# Nanobody design against a phage head-tail adapter protein

Target, phage head-tail adapter protein: MIAGRMKYKLALLMPSTIENDFGEAKTTYEQTRIVNAERVKNNGRRSEEVGEHFPDYNAEFNIRDAHPVDENWRVQQLGGHLYTVTNIIPNIDKGMKTLICERVNE

Starting nanobody, numbered sequentially: EVQLVESGGGLVQPGGSLTLSCAASGFTFRNALMAWYRQAPGKKRELVAAITSIGDAGYMDSVKGRFTISRDNAKNSVYLQMNSLRAEDTAVYYCARDNIATNGKLSWGQGTLVTVSS

A model of the two together, with the target as the first chain:
């Protein structure tokens, strides 16, 4: 899709470690804020795997730089999939940053 | 059993206001991400607004500045205040719970009709 730049919404999910009811430590994710995002469709990267396959497992989102998010956070695309943020590429001149994300297995 | 019951829809003139309500039960409401969606005749259901468990709200551009989503955790309720209504806001409005967990599917209410007409 080509229409609209910031048409998606992401819920930013901050990791936290808590002890469950059985005494085991585990990571949970706390909702913080909902931000506008553009989903990158042609970021200029291709897998070097055989063929021109773009797996459903990866997504890149452009968001405003000021939003607090870091590596290993999760983002929920509203109406879409849940992702883990694996890398963040700043674009300071435009006040933006790109979240490089992998889909969380269901 | 998750239940979401919308109310507050009706007929209103352009420029008018309505408040939609959604009563929720069957899940831990205070932990849920809640949303309003709408479906106009002949169109796909679309997100209108969403609110996190801590009260942070997001809006689609078409309604930003005119609509306000809010929640009351003590009443297990989510609201949509709609101001400056336009004919293009005519739709059935649905309350939804977004399941952030891995096997989440949206839970929906029955919808409430909003008609904006002279």
């Amino acid at each position: 899709m080509i229409a609209g730049r910031m048409k998606y919404k992401l819920a930013l999910l901050m990791p936290s470690t808590i002890e469950n009811d059985f005494g085991e430590a585990k990571t949970t994710y706390e909702q913080t804020r909902i931000v506008n995002a553009e989903r990158v469709k042609n970021n200029g990267r291709r897998s070097e795997e055989v063929g021109e396959h773009f797996p459903d497992y990866n997504a890149e989102f452009n968001i405003r730089d000021a939003h607090p998010v870091d590596e290993n956070w999760r983002v929920q695309q509203l109406g879409g999939h849940l992702y883990t943020v694996t890398n963040i590429i700043p674009n300071i001149d435009k006040g933006m940053k790109t979240l490089i994300c992998e889909r969380v297995n269901e | 059993e998750v239940q979401l019951v919308e109310s507050g829809g009706g007929l209103v003139q352009p420029g008018g206001s309505l408040t939609l309500s959604c009563a929720a039960s069957g899940f831990t409401f205070r932990n849920a991400l809640m949303a309003w969606y709408r479906q106009a005749p002949g169109k796909k259901r679309e997100l209108v607004a969403a609110i996190t468990s801590i009260g942070d709200a997001g809006y689609m551009d078409s309604v930003k500045g005119r609509f306000t989503i809010s929640r009351d955790n003590a009443k297990n309720s989510v609201y949509l205040q709609m101001n400056s209504l336009r004919a293009e806001d005519t739709a059935v409005y649905y309350c939804a719970r977004d399941n952030i967990a891995t096997n989440g599917k949206l839970s929906w209410g029955q919808g409430t009709l909003v008609t904006v007409s002279s």

Every structure and outcome below was computed by structure prediction, and none was measured in a laboratory.

## 1. p.Ser53Gly and p.Asp56Asn

With p.Ser53Gly and p.Asp56Asn in CDR2, computed binding fell far below the starting design's. Ser53 had made a backbone hydrogen bond to target Gln31, while Asp56 lay against target Arg33 and bonded to the backbone of target Ile34. Glycine may have loosened the loop, but the variant could not be placed reliably.

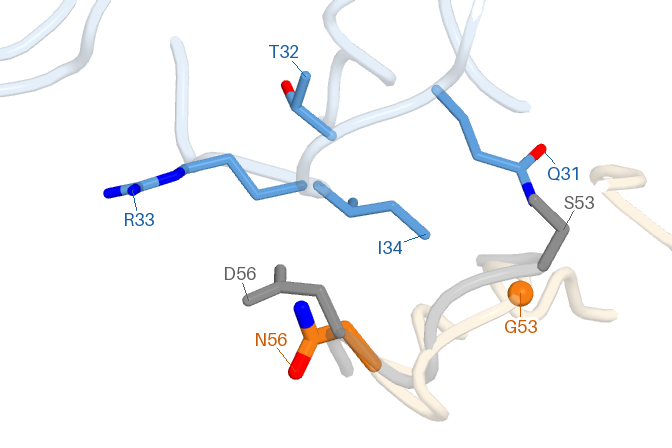
Mutations p.Ser53Gly and p.Asp56Asn (old side chains gray, new orange) appear with target Gln31 to Ile34 (blue). These views use one predicted model apiece and draw its polar contacts as dashes; only those that persist from model to model count as bonds in the text.

## 2. p.Ala32Gln, p.Thr52Ser and p.Ser53Tyr

Combining p.Ala32Gln in CDR1 with p.Thr52Ser and p.Ser53Tyr made predicted binding much weaker. Ala32 had grazed target Gln31, and Thr52 had rested against target Gln31, Arg33 and Ile34. Serine lacks threonine's methyl group, which might have cost packing, but the new pose was too uncertain to tell.

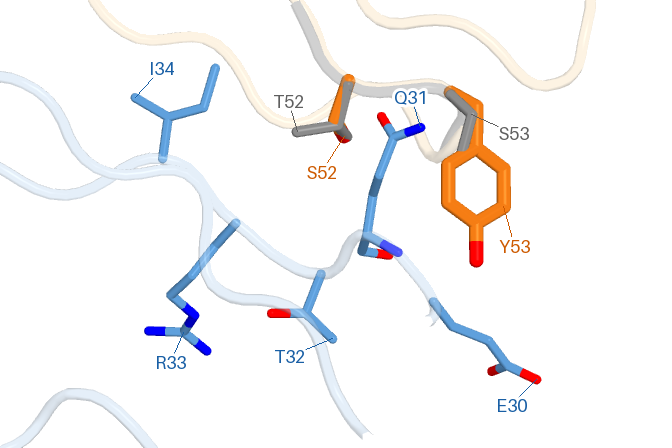
Mutations p.Thr52Ser and p.Ser53Tyr are overlaid on the earlier pose, beside target Glu30 to Ile34.

## 3. p.Thr52Tyr and p.Asp56Trp

The predicted effect of p.Thr52Tyr with p.Asp56Trp was strongly negative, and no dependable pose emerged. Both original residues had touched target Arg33, so two large rings may have crowded that strand.

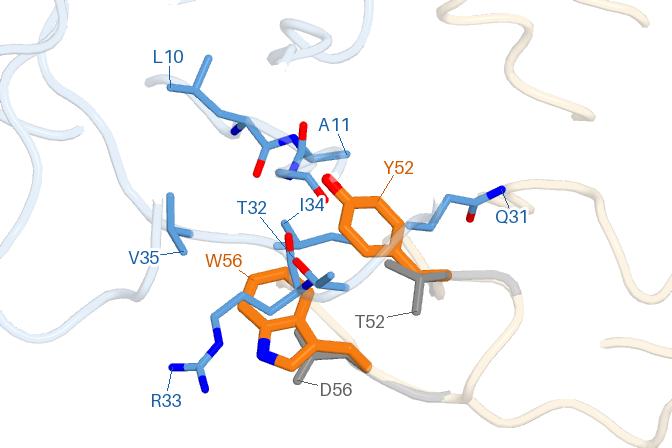
Mutations p.Thr52Tyr and p.Asp56Trp are overlaid on the earlier pose, near target Ala11, Arg33 and Ile34.

## 4. p.Asn31Asp and p.Ser53Asp

Computed binding dropped steeply with p.Asn31Asp in CDR1 and p.Ser53Asp. Both positions had made backbone hydrogen bonds to target Gln31. Two carboxylates so close together might repel or be costly to bury, though no trustworthy pose supported this.

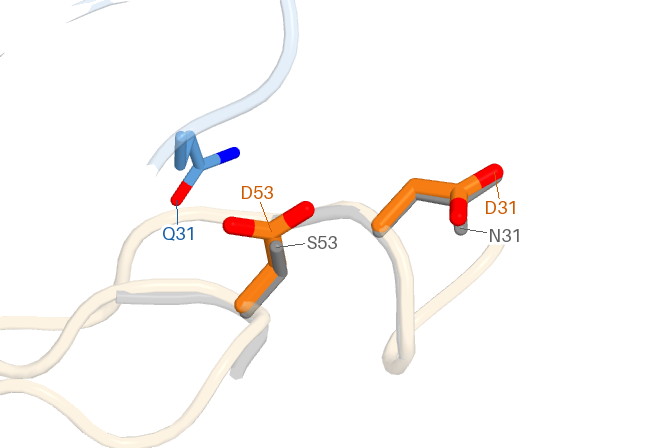
Mutations p.Asn31Asp and p.Ser53Asp are overlaid on the earlier pose, by target Gln31.

## 5. p.Ser53Lys and p.Ala57Val

Predicted binding was about unchanged by p.Ser53Lys and p.Ala57Val. Lys53 kept the backbone bond to target Gln31, packed against it and formed a salt bridge with target Glu30. Exposed salt bridges often add little because water competes for the charges. Val57, like alanine, only brushed target Ile34.

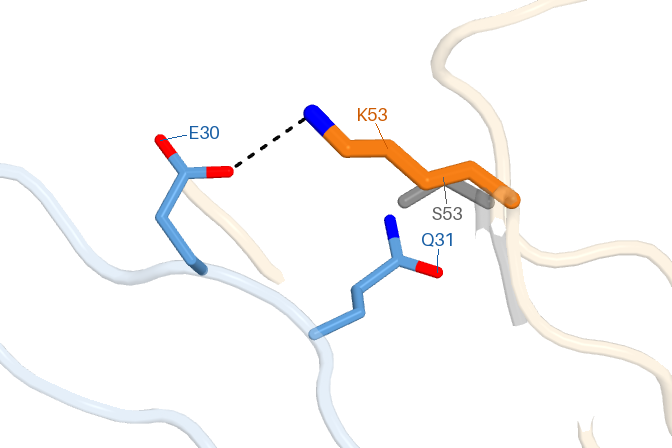
Mutation p.Ser53Lys appears with target Glu30 and Gln31.

## 6. p.Thr52Gln and p.Thr102His

Pairing p.Thr52Gln with p.Thr102His in CDR3 sent computed binding far down. Thr102 had scarcely reached target Glu106, so disturbed packing at binder position 52 seemed the likelier cause, but the variant's placement was uncertain.

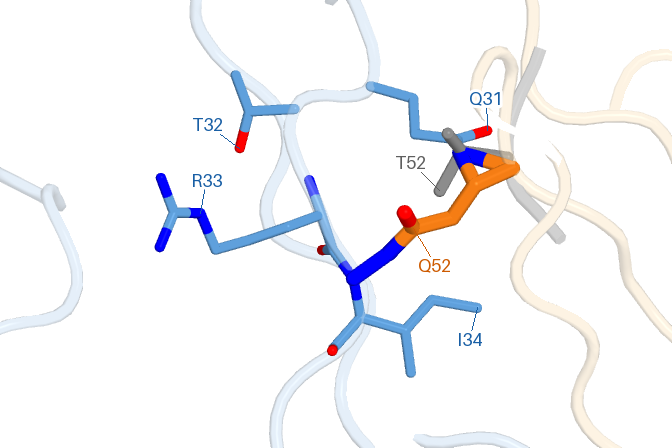
Mutation p.Thr52Gln appears with target Gln31 to Ile34.

## 7. p.Asn31Thr, p.Ile100Thr and p.Ala101Glu

Predicted binding was stronger with p.Asn31Thr, p.Ile100Thr and p.Ala101Glu, and this variant replaced the start as the running best. Thr31 kept the backbone bond to target Gln31. In CDR3, Thr100 stayed against target Leu13 but traded target Gln31 for Gln76, while Glu101, like alanine, found no steady partner. No single mutation could be credited.

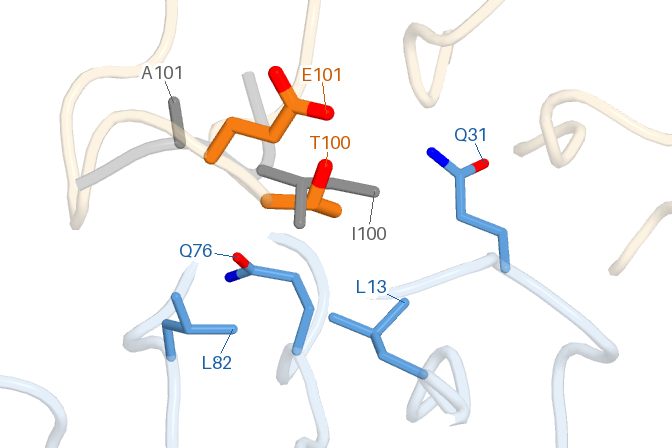
Mutations p.Ile100Thr and p.Ala101Glu appear with target Leu13, Gln31 and Gln76.

## 8. p.Leu33Thr and p.Asn99Ser

Together, p.Leu33Thr in CDR1 and p.Asn99Ser in CDR3 had a large negative predicted effect. Leu33 had packed against target Leu78, whereas Asn99 only skimmed target Gln76 and Leu82. A shorter, polar threonine plausibly lost the hydrophobic contact, although the complex could not be modelled with confidence.

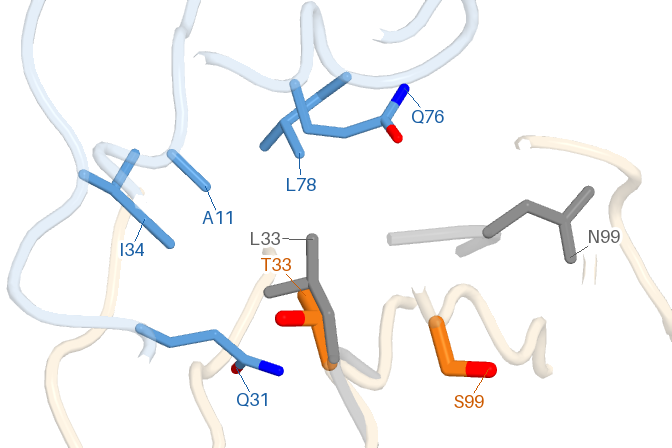
Mutations p.Leu33Thr and p.Asn99Ser are overlaid on the earlier pose, near target Gln76 and Leu78.

## 9. p.Asp98Tyr

Computed binding went up with p.Asp98Tyr in CDR3, which joined the running best. Tyrosine gave up aspartate's hydrogen bond to target Gln76 but still lay against it, kept the bond to the backbone of target Gly79 and reached target Leu78. Binder Leu33 also gained contact with target Ala11 and Gln76. A ring bearing a hydroxyl probably suited this partly hydrophobic, partly polar patch.

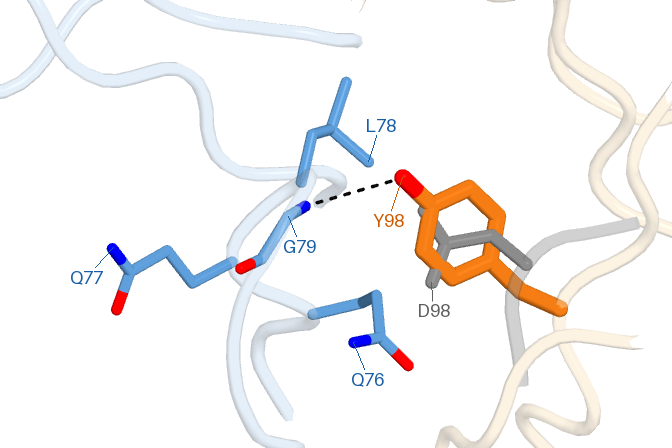
Mutation p.Asp98Tyr appears with target Gln76 to Gly79.

## 10. p.Ile51Ser, p.Thr52Trp and p.Gly58Ile

The CDR2 mutations p.Ile51Ser, p.Thr52Trp and p.Gly58Ile greatly weakened predicted binding. Ser51 lost a marginal contact with target Ile34, Trp52 lost target Arg33, and Ile58 reached target Lys9 and Leu78. Despite new contacts elsewhere, hydrogen bonds from binder Tyr37 and Ser53 to target Gly79 and Gln31 disappeared, suggesting that added bulk shifted the nanobody.

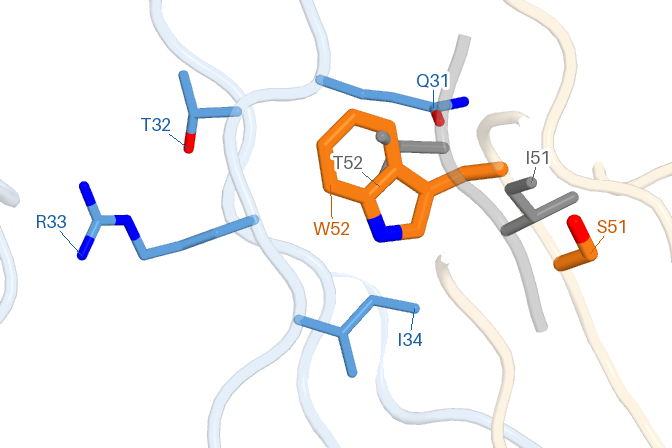
Mutations p.Ile51Ser and p.Thr52Trp appear with target Gln31 to Ile34.

## 11. p.Ala32Ser and p.Thr100Ile

The predicted effect of p.Ala32Ser with p.Thr100Ile was neutral. Ser32, like alanine, merely grazed target Gln31. Ile100 kept target Leu13 and Gln76 and added Gln31, so either branched side chain appeared to fit.

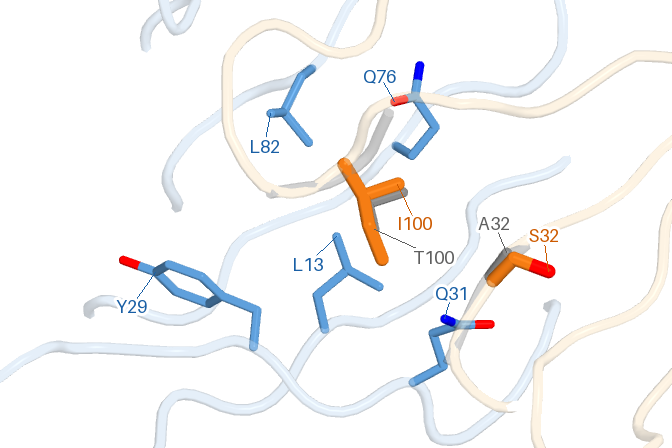
Mutations p.Ala32Ser and p.Thr100Ile appear with target Leu13, Gln31 and Gln76.

## 12. p.Ala50Phe

On its own, p.Ala50Phe in CDR2 drove computed binding sharply down. Alanine had hardly touched target Ile34 and Leu78, while phenylalanine pressed against both and against target Lys9. Binder Glu101 gained contacts, but Tyr59 and Met60 lost target Lys9, and Leu33 lost target Ala11. The ring probably displaced its neighbours from their partners.

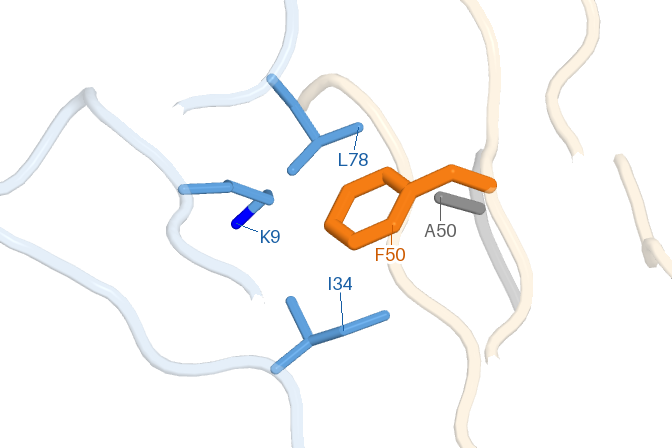
Mutation p.Ala50Phe appears with target Lys9, Ile34 and Leu78.

## 13. p.Ala57Thr and p.Thr100Ile

Computed binding held level with p.Ala57Thr and p.Thr100Ile. Thr57 remained at the fringe of target Ile34. Ile100 kept target Leu13 and exchanged target Gln76 for Gln31, apparently an even trade.

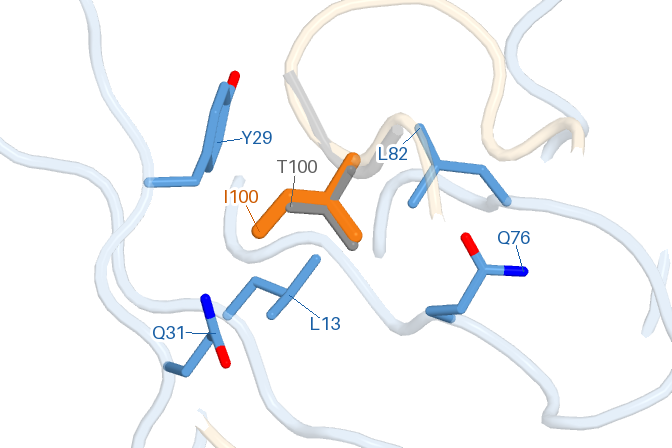
Mutation p.Thr100Ile appears with target Leu13, Gln31 and Gln76.

## 14. p.Thr31Leu, p.Tyr98Asp and p.Thr100Ile

Predicted binding was far weaker after p.Thr31Leu, p.Tyr98Asp and p.Thr100Ile. Leu31 preserved the backbone bond to target Gln31, and Ile100 again swapped target Gln76 for Gln31. Asp98, however, lost target Leu78 and Gly79, while binder Leu33 and Met60 also shed contacts. Given trial 9, removing the tyrosine likely contributed.

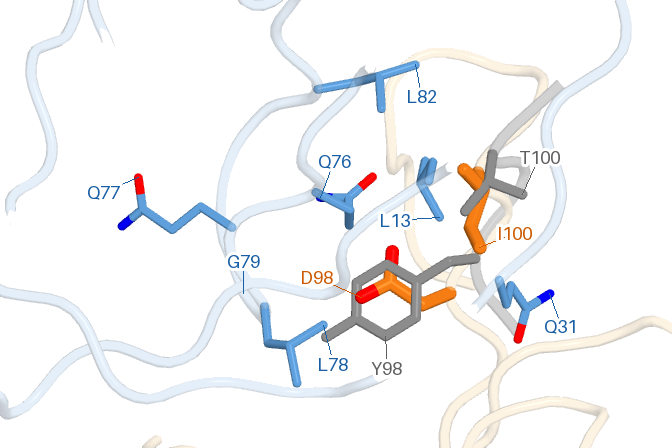
Mutations p.Tyr98Asp and p.Thr100Ile appear with target Leu13, Gln76, Leu78 and Gly79.

## 15. p.Ala57Thr

Alone, p.Ala57Thr left predicted binding essentially unchanged. Thr57 still only brushed target Ile34, although binder Glu101 gained a hydrogen bond to the backbone of target Tyr29. Read alongside trial 13, this implied that p.Thr100Ile was also roughly neutral.

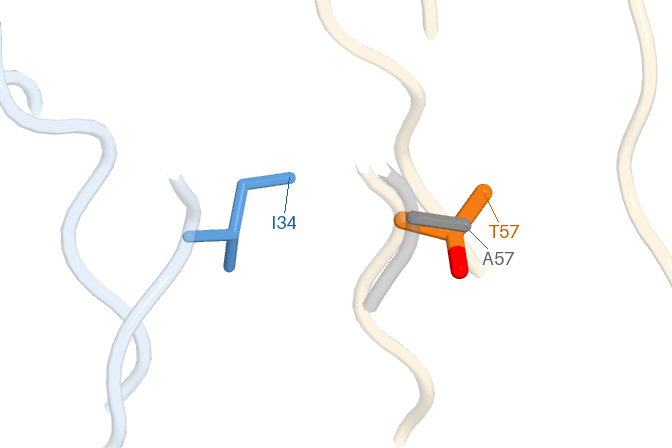
Mutation p.Ala57Thr appears with target Ile34.

## 16. p.Thr52Tyr and p.Ile54Leu

For p.Thr52Tyr with p.Ile54Leu, the predicted effect was strongly negative. Tyr52 extended its packing to target Ala11, Leu13 and Thr32 and bonded to the backbone of target Leu12, while Leu54 lost target Thr32. These contacts did not readily explain so large a drop.

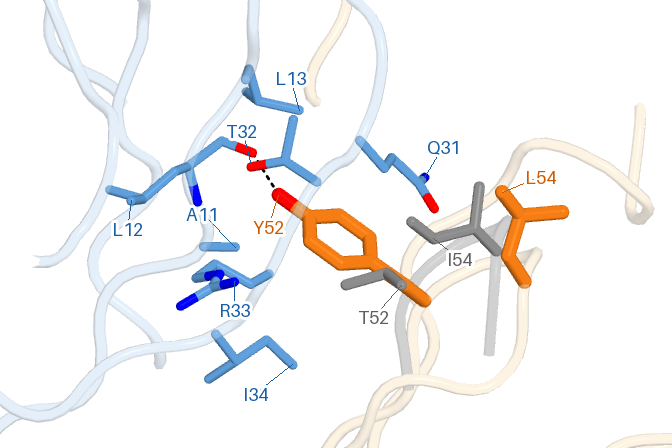
Mutations p.Thr52Tyr and p.Ile54Leu appear with target Ala11 to Leu13 and Gln31 to Ile34.

## 17. p.Thr52Ile and p.Leu106Ala

Computed binding rose with p.Thr52Ile and p.Leu106Ala, and both were kept. Ile52 retained threonine's partners and added target Thr32, which binder Ile54 released. Binder Leu33 picked up target Leu78, and Glu101 reached target Thr28 and Tyr29. Isoleucine, branched like threonine but more hydrophobic, may have fitted the strand better. Position 106 in CDR3 made no steady contact before or after, but could have contributed indirectly.

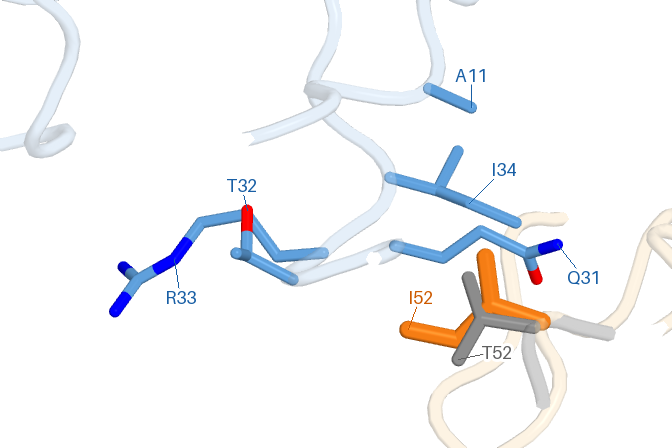
Mutation p.Thr52Ile appears with target Ala11 and Gln31 to Ile34.

## What the predictions favor

The overall best carried p.Asn31Thr, p.Thr52Ile, p.Asp98Tyr, p.Ile100Thr, p.Ala101Glu and p.Leu106Ala. Its interface was confidently modelled, and its predicted binding was far stronger than the start's.

Final nanobody: EVQLVESGGGLVQPGGSLTLSCAASGFTFRTALMAWYRQAPGKKRELVAAIISIGDAGYMDSVKGRFTISRDNAKNSVYLQMNSLRAEDTAVYYCARYNTETNGKASWGQGTLVTVSS

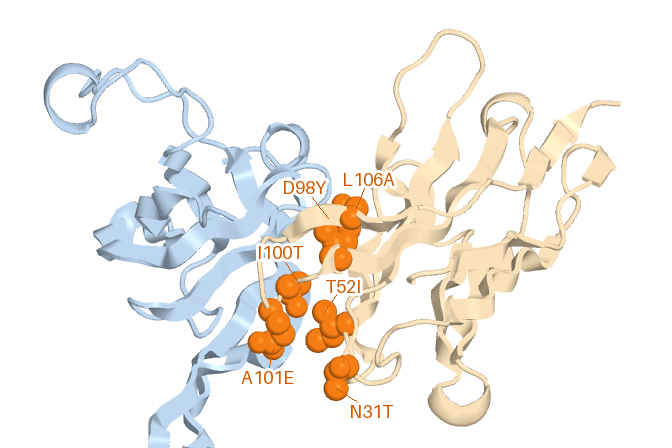
The final complex shows the target in pale blue, the binder in pale orange and the mutated side chains as orange spheres.

The predictions favor tyrosine at binder position 98, the only gain isolated to one mutation, and a hydrophobic Leu33, both against target Gln76 and Leu78. Along target Gln31 to Ile34, they favor a branched, medium-sized residue at binder position 52, with hydrogen bonds from positions 31, 53 and 56. Binder Leu47, Tyr59 and Met60 held target Lys9, and binder Tyr37 held target Gly79, so these appear worth preserving. Binder position 100 accepted threonine or isoleucine against target Leu13, and position 57 tolerated small substitutions.

The predictions disfavor phenylalanine at binder position 50. Less certainly, since these came with other mutations, they disfavor aromatic residues, serine or glutamine at 52, threonine at 33, and replacing Asp56. Above all, they argue against bulk that wins new contacts by displacing established ones.